User: The target is single-stranded DNA-binding protein from Oligella urethralis.

Target sequence: MSAYINEATIMGNLGRKPELKYFADGTPSLRLSIATTFFWIDKQTGEKNQVTQWHMALLKGRQAENIANFMDKGDKIWVRGQLKHRDWVEADGTARQITEIDVRESKIINTRKRHDTSSASGDDMDVHDSFDMADMSDPLDGFSG

Starting minibinder: SRMATVNLFTRIAMQYAGDLKKFKKVVKALHKKAKKLFSPKEFKLFEKDFKEALFDAQWYAQQ

Here is the predicted structure of the unmutated complex.
Amino acid sequence: MSAYINEATIMGNLGRKPELKYFADGTPSLRLSIATTFFWIDKQTGEKNQVTQWHMALLKGRQAENIANFMDKGDKIWVRGQLKHRDWVEADGTARQITEIDVRESKIINTRKRHDTSSASGDDMDVHDSFDMADMSDPLDGFSG
Amino acid sequence: SRMATVNLFTRIAMQYAGDLKKFKKVVKALHKKAKKLFSPKEFKLFEKDFKEALFDAQWYAQQ
């Protein structure tokens, strides 16, 4: 038996409304698409730049129920768990490997109901609108889409 | 109905989940069959629902 460390912690915004589902055995399940955005200033031009990365987080049981009950698209969540790399077959038969976080612990950071109603943060919402549930360009919702 | 087809095709596909080559081939064949069964509008909805059902079934099988 060899020792290892496999842990990922991220905090970011939900790309879609959490929709609770159930496995065949009745276990609640939830799949989250979480956006993390890195900002920097280009040393050569002084321009502000950003890159957004999308993370798939998988939850089961009571945590899944709580998140689905209290969170919506754009809300901020913190998750910690293990990275898993899985082969998946998409609806057209294309195989791909995706990376997911198998969540062990989660924290609701912000919700729209507790946000200040100031629209000063409205620009941040636009990052999420291009990745709704029907958007095949969301790499975390499966292959190539 | 469309959802009945999604569920049936997912169940058929998952019989082959233990063999990646066969699994991919079966899913691709089912995808082509659905394209013939549904109008273009309904096929797009089928694809979305089939994608979700296959993902969930594969996730459950790997628990």

Reply: All the structures and binding effects discussed here are computed, not measured.

User: With that binder as the template, what does K51E+D56L+Y60F do?

Reply: It is predicted to be harmful. The mutant has no reliable pose, so only the old contacts offer clues. Binder Asp56 forms salt bridges with target Lys21 and Arg31, which leucine cannot keep, but the other substitutions may matter too.

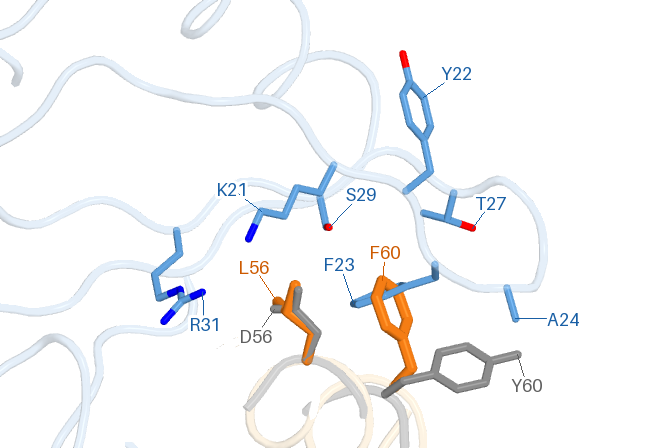
Y60F and D56L overlaid on the earlier pose near target Lys21, Phe23 and Arg31, with old side chains gray, new ones orange and target residues blue. In every panel, a dashed line is a polar contact in that particular model; some don't hold up in repeat predictions, and the text doesn't count them.

User: What about K24N+K51A?

Reply: Predicted binding is weaker, again without a dependable pose. Binder Lys51 only grazes the target, whereas Lys24 lies against target Val89 and Ala95. Short, polar asparagine may cover that nonpolar patch poorly.

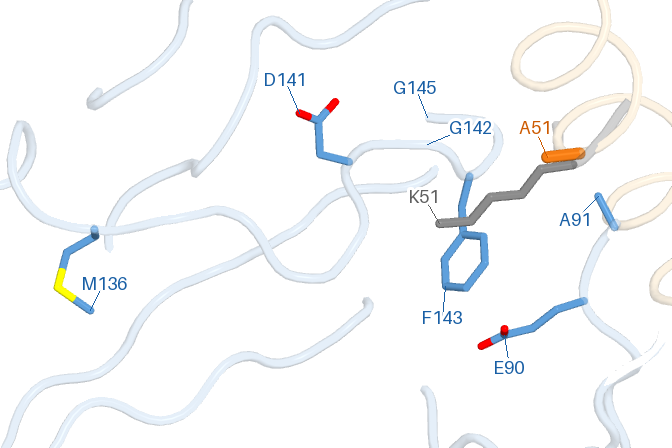
K51A near target Glu90, Ala91 and Phe143.

User: How does F50L+E52R+Y60F fare?

Reply: It underperforms badly in silico and cannot be placed with confidence. Binder Glu52 pairs with target Arg16, Lys21 and Arg31, so arginine there plausibly turns attraction into repulsion. Shrinking binder Phe50 could also loosen its contact with target Ala91.

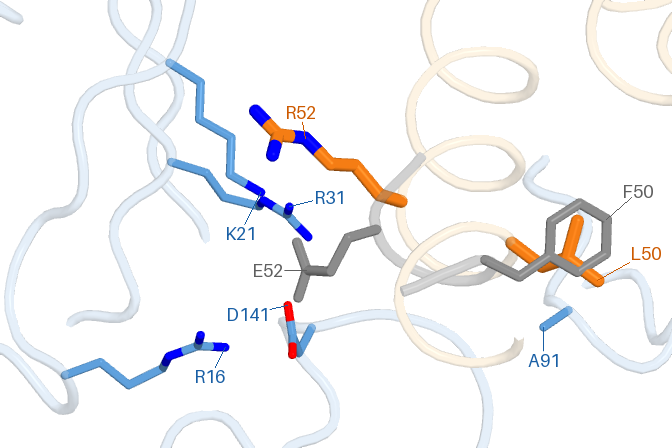
E52R and F50L overlaid on the earlier pose near target Arg16, Lys21, Arg31 and Ala91.

User: And V27I+K28G+D56F?

Reply: This mutant is far inferior by the score, and its pose is uncertain. It enlarges binder Val27, which sits against target Val89, Ala91 and Gly93, puts flexible glycine into a helix and removes binder Asp56's salt bridges. Any of these could contribute.

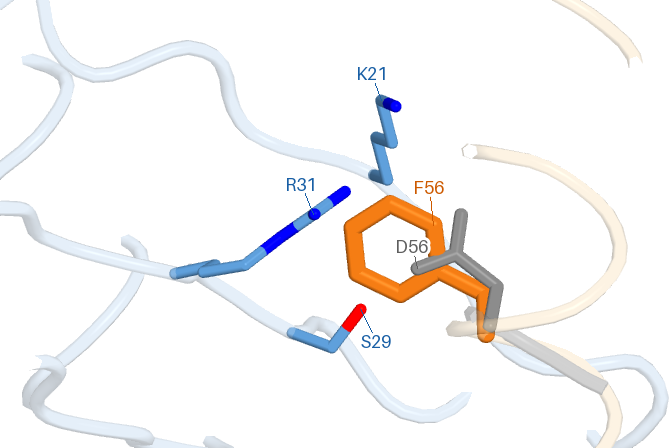
D56F overlaid on the earlier pose near target Lys21, Ser29 and Arg31.

User: What happens with F23L+K24I?

Reply: The pair is predicted to be helpful and becomes the template. Both binder positions, on helix 2, keep their partners: Leu23 touches target Val89, and Ile24 touches target Val89 and Ala95. Branched hydrocarbon side chains probably suit this nonpolar strand surface. Binder Lys28 also gains contact with target Gly93.

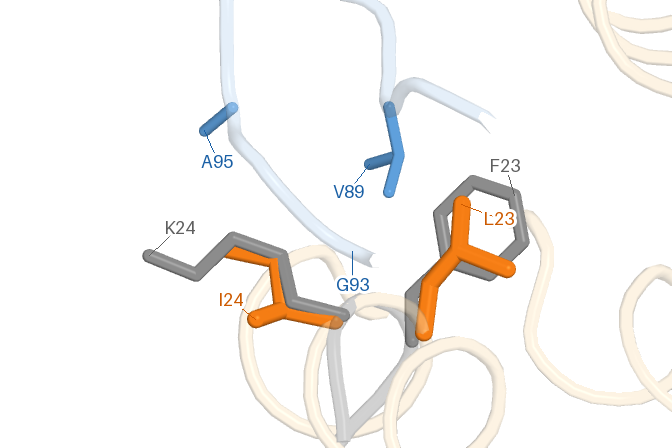
K24I and F23L beside target Val89, Gly93 and Ala95.

User: What does K51G+Q63M do?

Reply: It outperforms the template in silico and replaces it. At the binder's tip, Gln63's hydrogen bond to target Lys60 gives way to Met63 resting on target Phe23 and Lys60. A flexible, nonpolar side chain may suit that ring and the lysine's hydrocarbon stem. Binder Gly51 gives up the lysine's contacts with target Gly142 and Phe143, and its share of the gain is unknown.

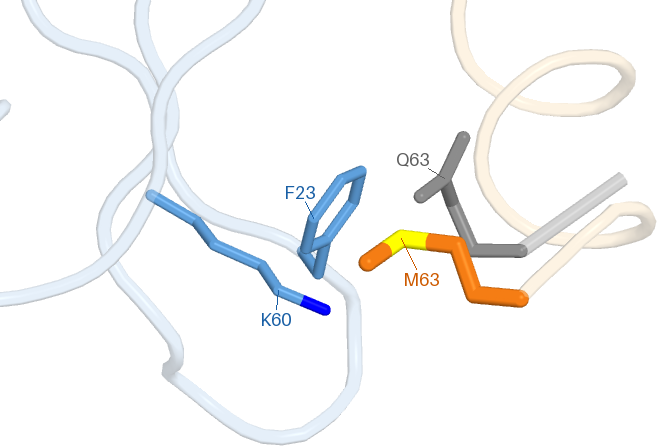
Q63M beside target Phe23 and Lys60.

User: How about L23A+V27I?

Reply: Predicted binding is weaker. Binder Ala23 no longer reaches target Val89, while Ile27 meets the same target residues as valine. The lost nonpolar contact is a likely cause, though isoleucine's extra bulk may also count.

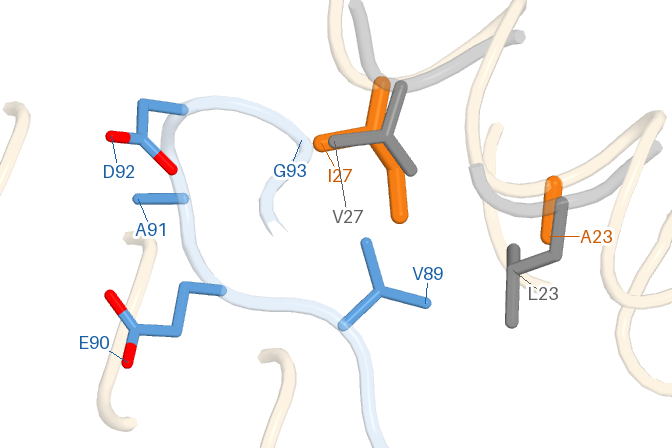
V27I and L23A near target Val89, Ala91 and Gly93.

User: And E52H+M63F?

Reply: That is predicted to be harmful. Binder His52 loses glutamate's salt bridge to target Lys21 and only brushes the target's C-terminal tail. Binder Phe63 keeps target Phe23 but trades Lys60 for Leu58. The missing charge pair may explain part of the decline.

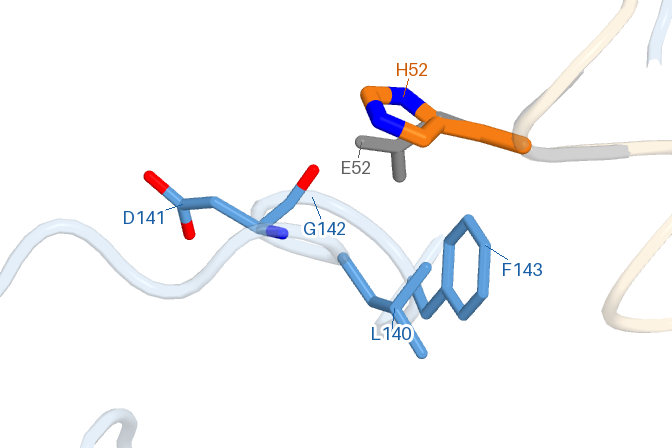
E52H near target Leu140 to Phe143, with the old binder overlaid on the new pose.

User: What is the effect of L20A+Q62E?

Reply: It is predicted to be harmless but no improvement, so the template stays. Binder Glu62 replaces a hydrogen bond to target Arg86 with salt bridges to target Lys84 and Arg86, while binder Ala20 loses leucine's contact with target Asp87. The effects may cancel, or both may be small.

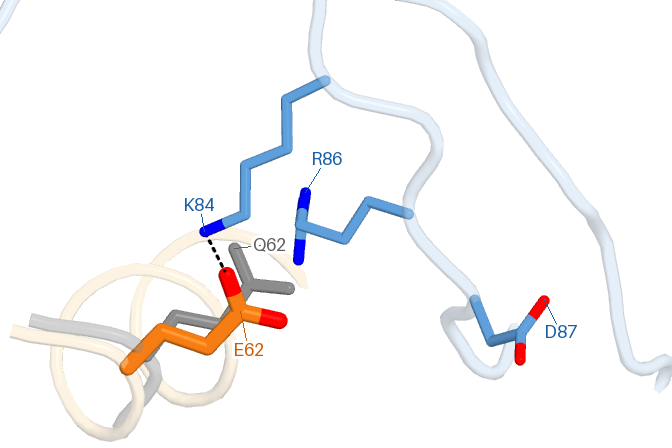
Q62E near target Lys84, Arg86 and Asp87.

User: What about V27Y+F55Y+Q62A?

Reply: Predicted binding is much weaker, with no trustworthy pose. Binder Phe55 nestles among target Arg31, Met56, Trp88 and Phe143, where an added hydroxyl may fit poorly. Tyrosine could also crowd binder position 27, and Ala62 cannot keep the side-chain hydrogen bond to target Arg86.

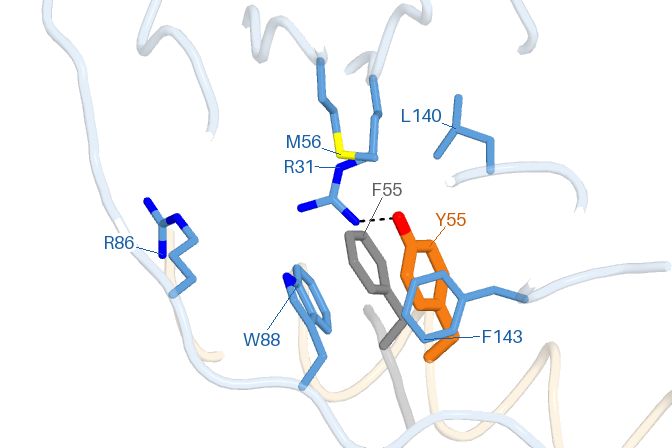
F55Y among target Arg31, Met56, Trp88 and Phe143.

User: And V27F+F55V?

Reply: It is also far inferior by the score and lacks a reliable pose. A ring at binder position 27 may clash with the target turn from Ala91 to Gly93, while valine probably underfills the site of binder Phe55.

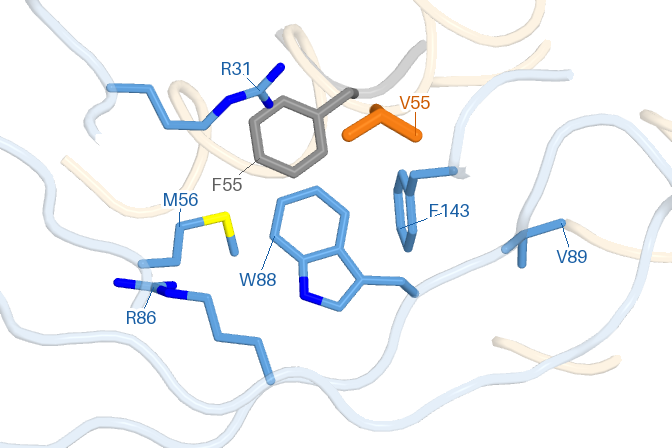
F55V near target Arg31, Met56 and Trp88.

User: How does E52L+W59Q compare?

Reply: It underperforms in silico. Binder Trp59 spreads across target Phe23, Ser29, Leu30, Arg31 and Leu58. Glutamine hydrogen-bonds to target Arg31 and touches Leu58 and Arg86, but probably cannot replace that broad ring. Binder Leu52 also exchanges the salt bridge with target Lys21 for contact with target Phe143.

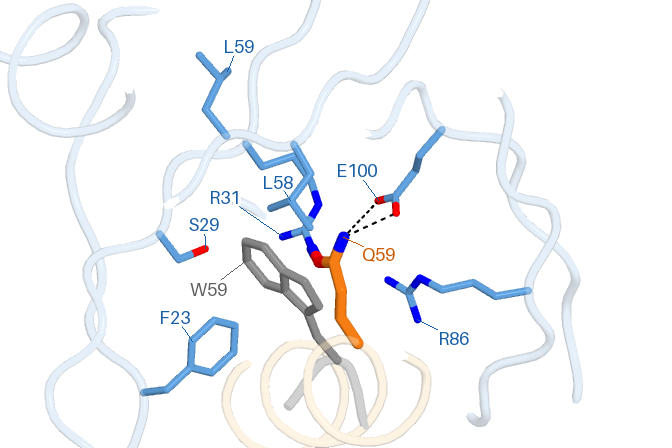
W59Q near target Phe23, Arg31, Leu58 and Arg86.

User: What does I24S+F55E do?

Reply: Predicted binding is weaker despite new polar bonds. Binder Ser24 hydrogen-bonds to the backbone of target Gly93 but leaves Val89 and Ala95. Binder Glu55 pairs with target Arg31 but loses Met56 and Phe143, and binder Asp56 loses its own bridge to that arginine. Nonpolar coverage seems worth more here.

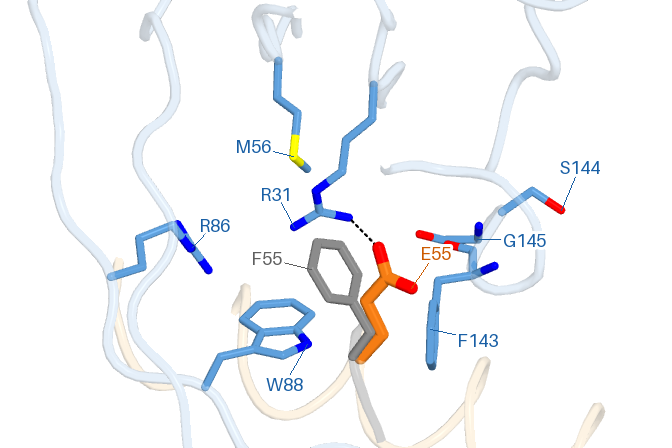
F55E near target Arg31, Met56, Trp88 and Phe143.

User: And F55R+Y60G?

Reply: The mutant is inferior by the score. Binder Arg55 keeps target Trp88 and bonds with Glu90 and the Gly142 backbone, but abandons Arg31, Met56 and Phe143. Binder Gly60 swaps tyrosine's contacts with target Phe23 and Asp25 for a backbone hydrogen bond to Ala24. The salt bridges from binder Glu52 to target Lys21 and binder Asp56 to target Arg31 also vanish, so the cost probably extends beyond the lost rings.

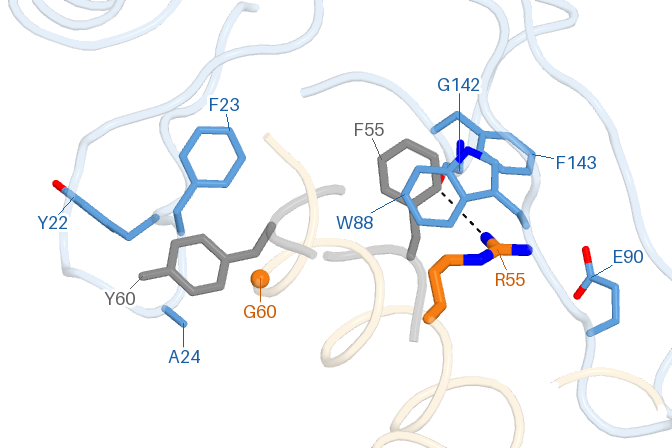
F55R and Y60G near target Phe23, Ala24, Trp88 and Glu90.

User: What about K28H+M63I?

Reply: It is predicted to be harmful. Binder His28 trades contact with target Gly93 for a hydrogen bond to the Asp92 backbone. Binder Ile63 keeps target Phe23 but loses Lys60, as phenylalanine does, suggesting that methionine spans both better. Binder Glu52 also loses its bridge to target Lys21.

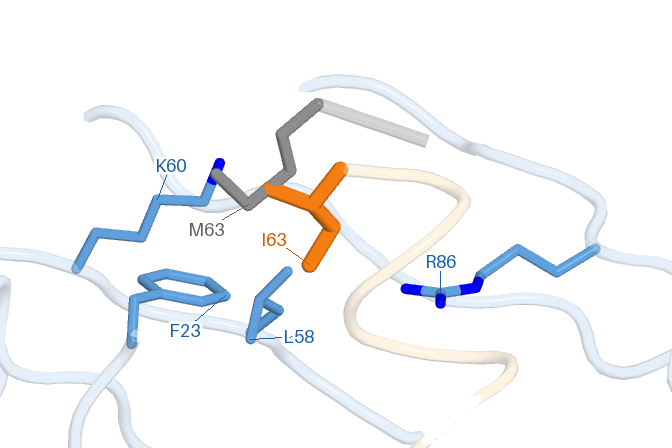
M63I near target Phe23 and Lys60.

User: How does V27T+G51N+D56Y fare?

Reply: Predicted binding is stronger, making this the template. Binder Thr27, similar to valine in size, keeps target Val89, Ala91 and Gly93. Where glycine hardly made contact, binder Asn51 hydrogen-bonds to the backbones of target Ala91 and Phe143, possibly tying the turn and tail together. Binder Tyr56 gives up aspartate's salt bridges and lies against target Lys21 and Ser29. Those bridges therefore seem dispensable, and losing them may not explain the earlier Leu56 and Phe56 results. No single substitution can take the credit.

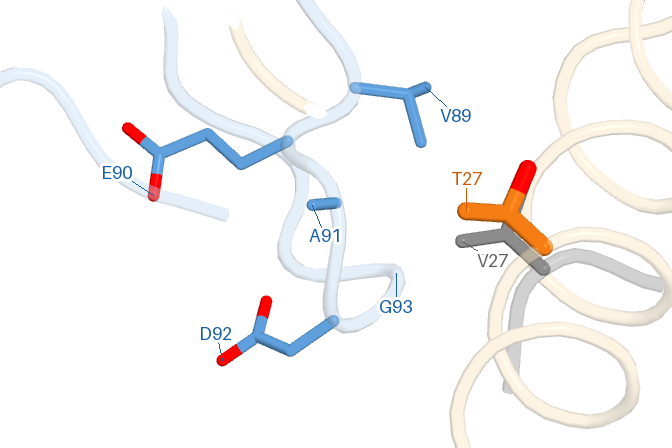
V27T beside target Val89, Ala91 and Gly93.

User: Which design is best overall?

Reply: That one, which carries F23L+K24I+V27T+G51N+D56Y+Q63M, with position 51 having started as lysine. It far outperforms the starting binder in silico, and its interface is modelled with confidence.

Final sequence: SRMATVNLFTRIAMQYAGDLKKLIKVTKALHKKAKKLFSPKEFKLFEKDFNEALFYAQWYAQM

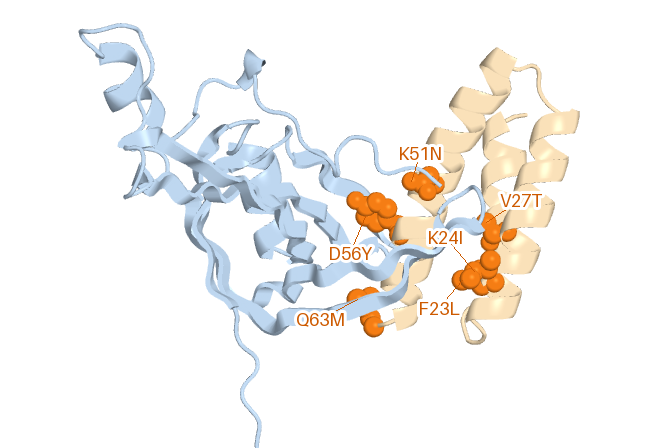
The whole final complex, with the target pale blue, the binder pale orange and side chains that differ from the start as orange spheres.

User: What does this target want from a binder?

Reply: The predictions favor an aromatic center on the binder's helix 3: Phe55 against target Met56, Trp88 and Phe143, Trp59 across target Phe23 and Leu58, and Tyr60 beside target Phe23. On helix 2, they favor nonpolar Leu23 and Ile24 over target Val89, and compact threonine or valine at position 27.

Around this center, the preferred binder has acidic Glu52 and aromatic Tyr56 facing target Lys21, Asn51 and Gln58 hydrogen-bonding to the target backbone, glutamine or glutamate at 62 facing target Arg86, and flexible Met63 spanning target Phe23 and Lys60.

Since substitutions always come in groups, each preference is an inference. On that basis, the predictions argue against enlarging binder position 27, removing the negative charge at 52, putting small or short polar residues at 23 or 24, and trading the rings at 55 and 59 for polar bonds.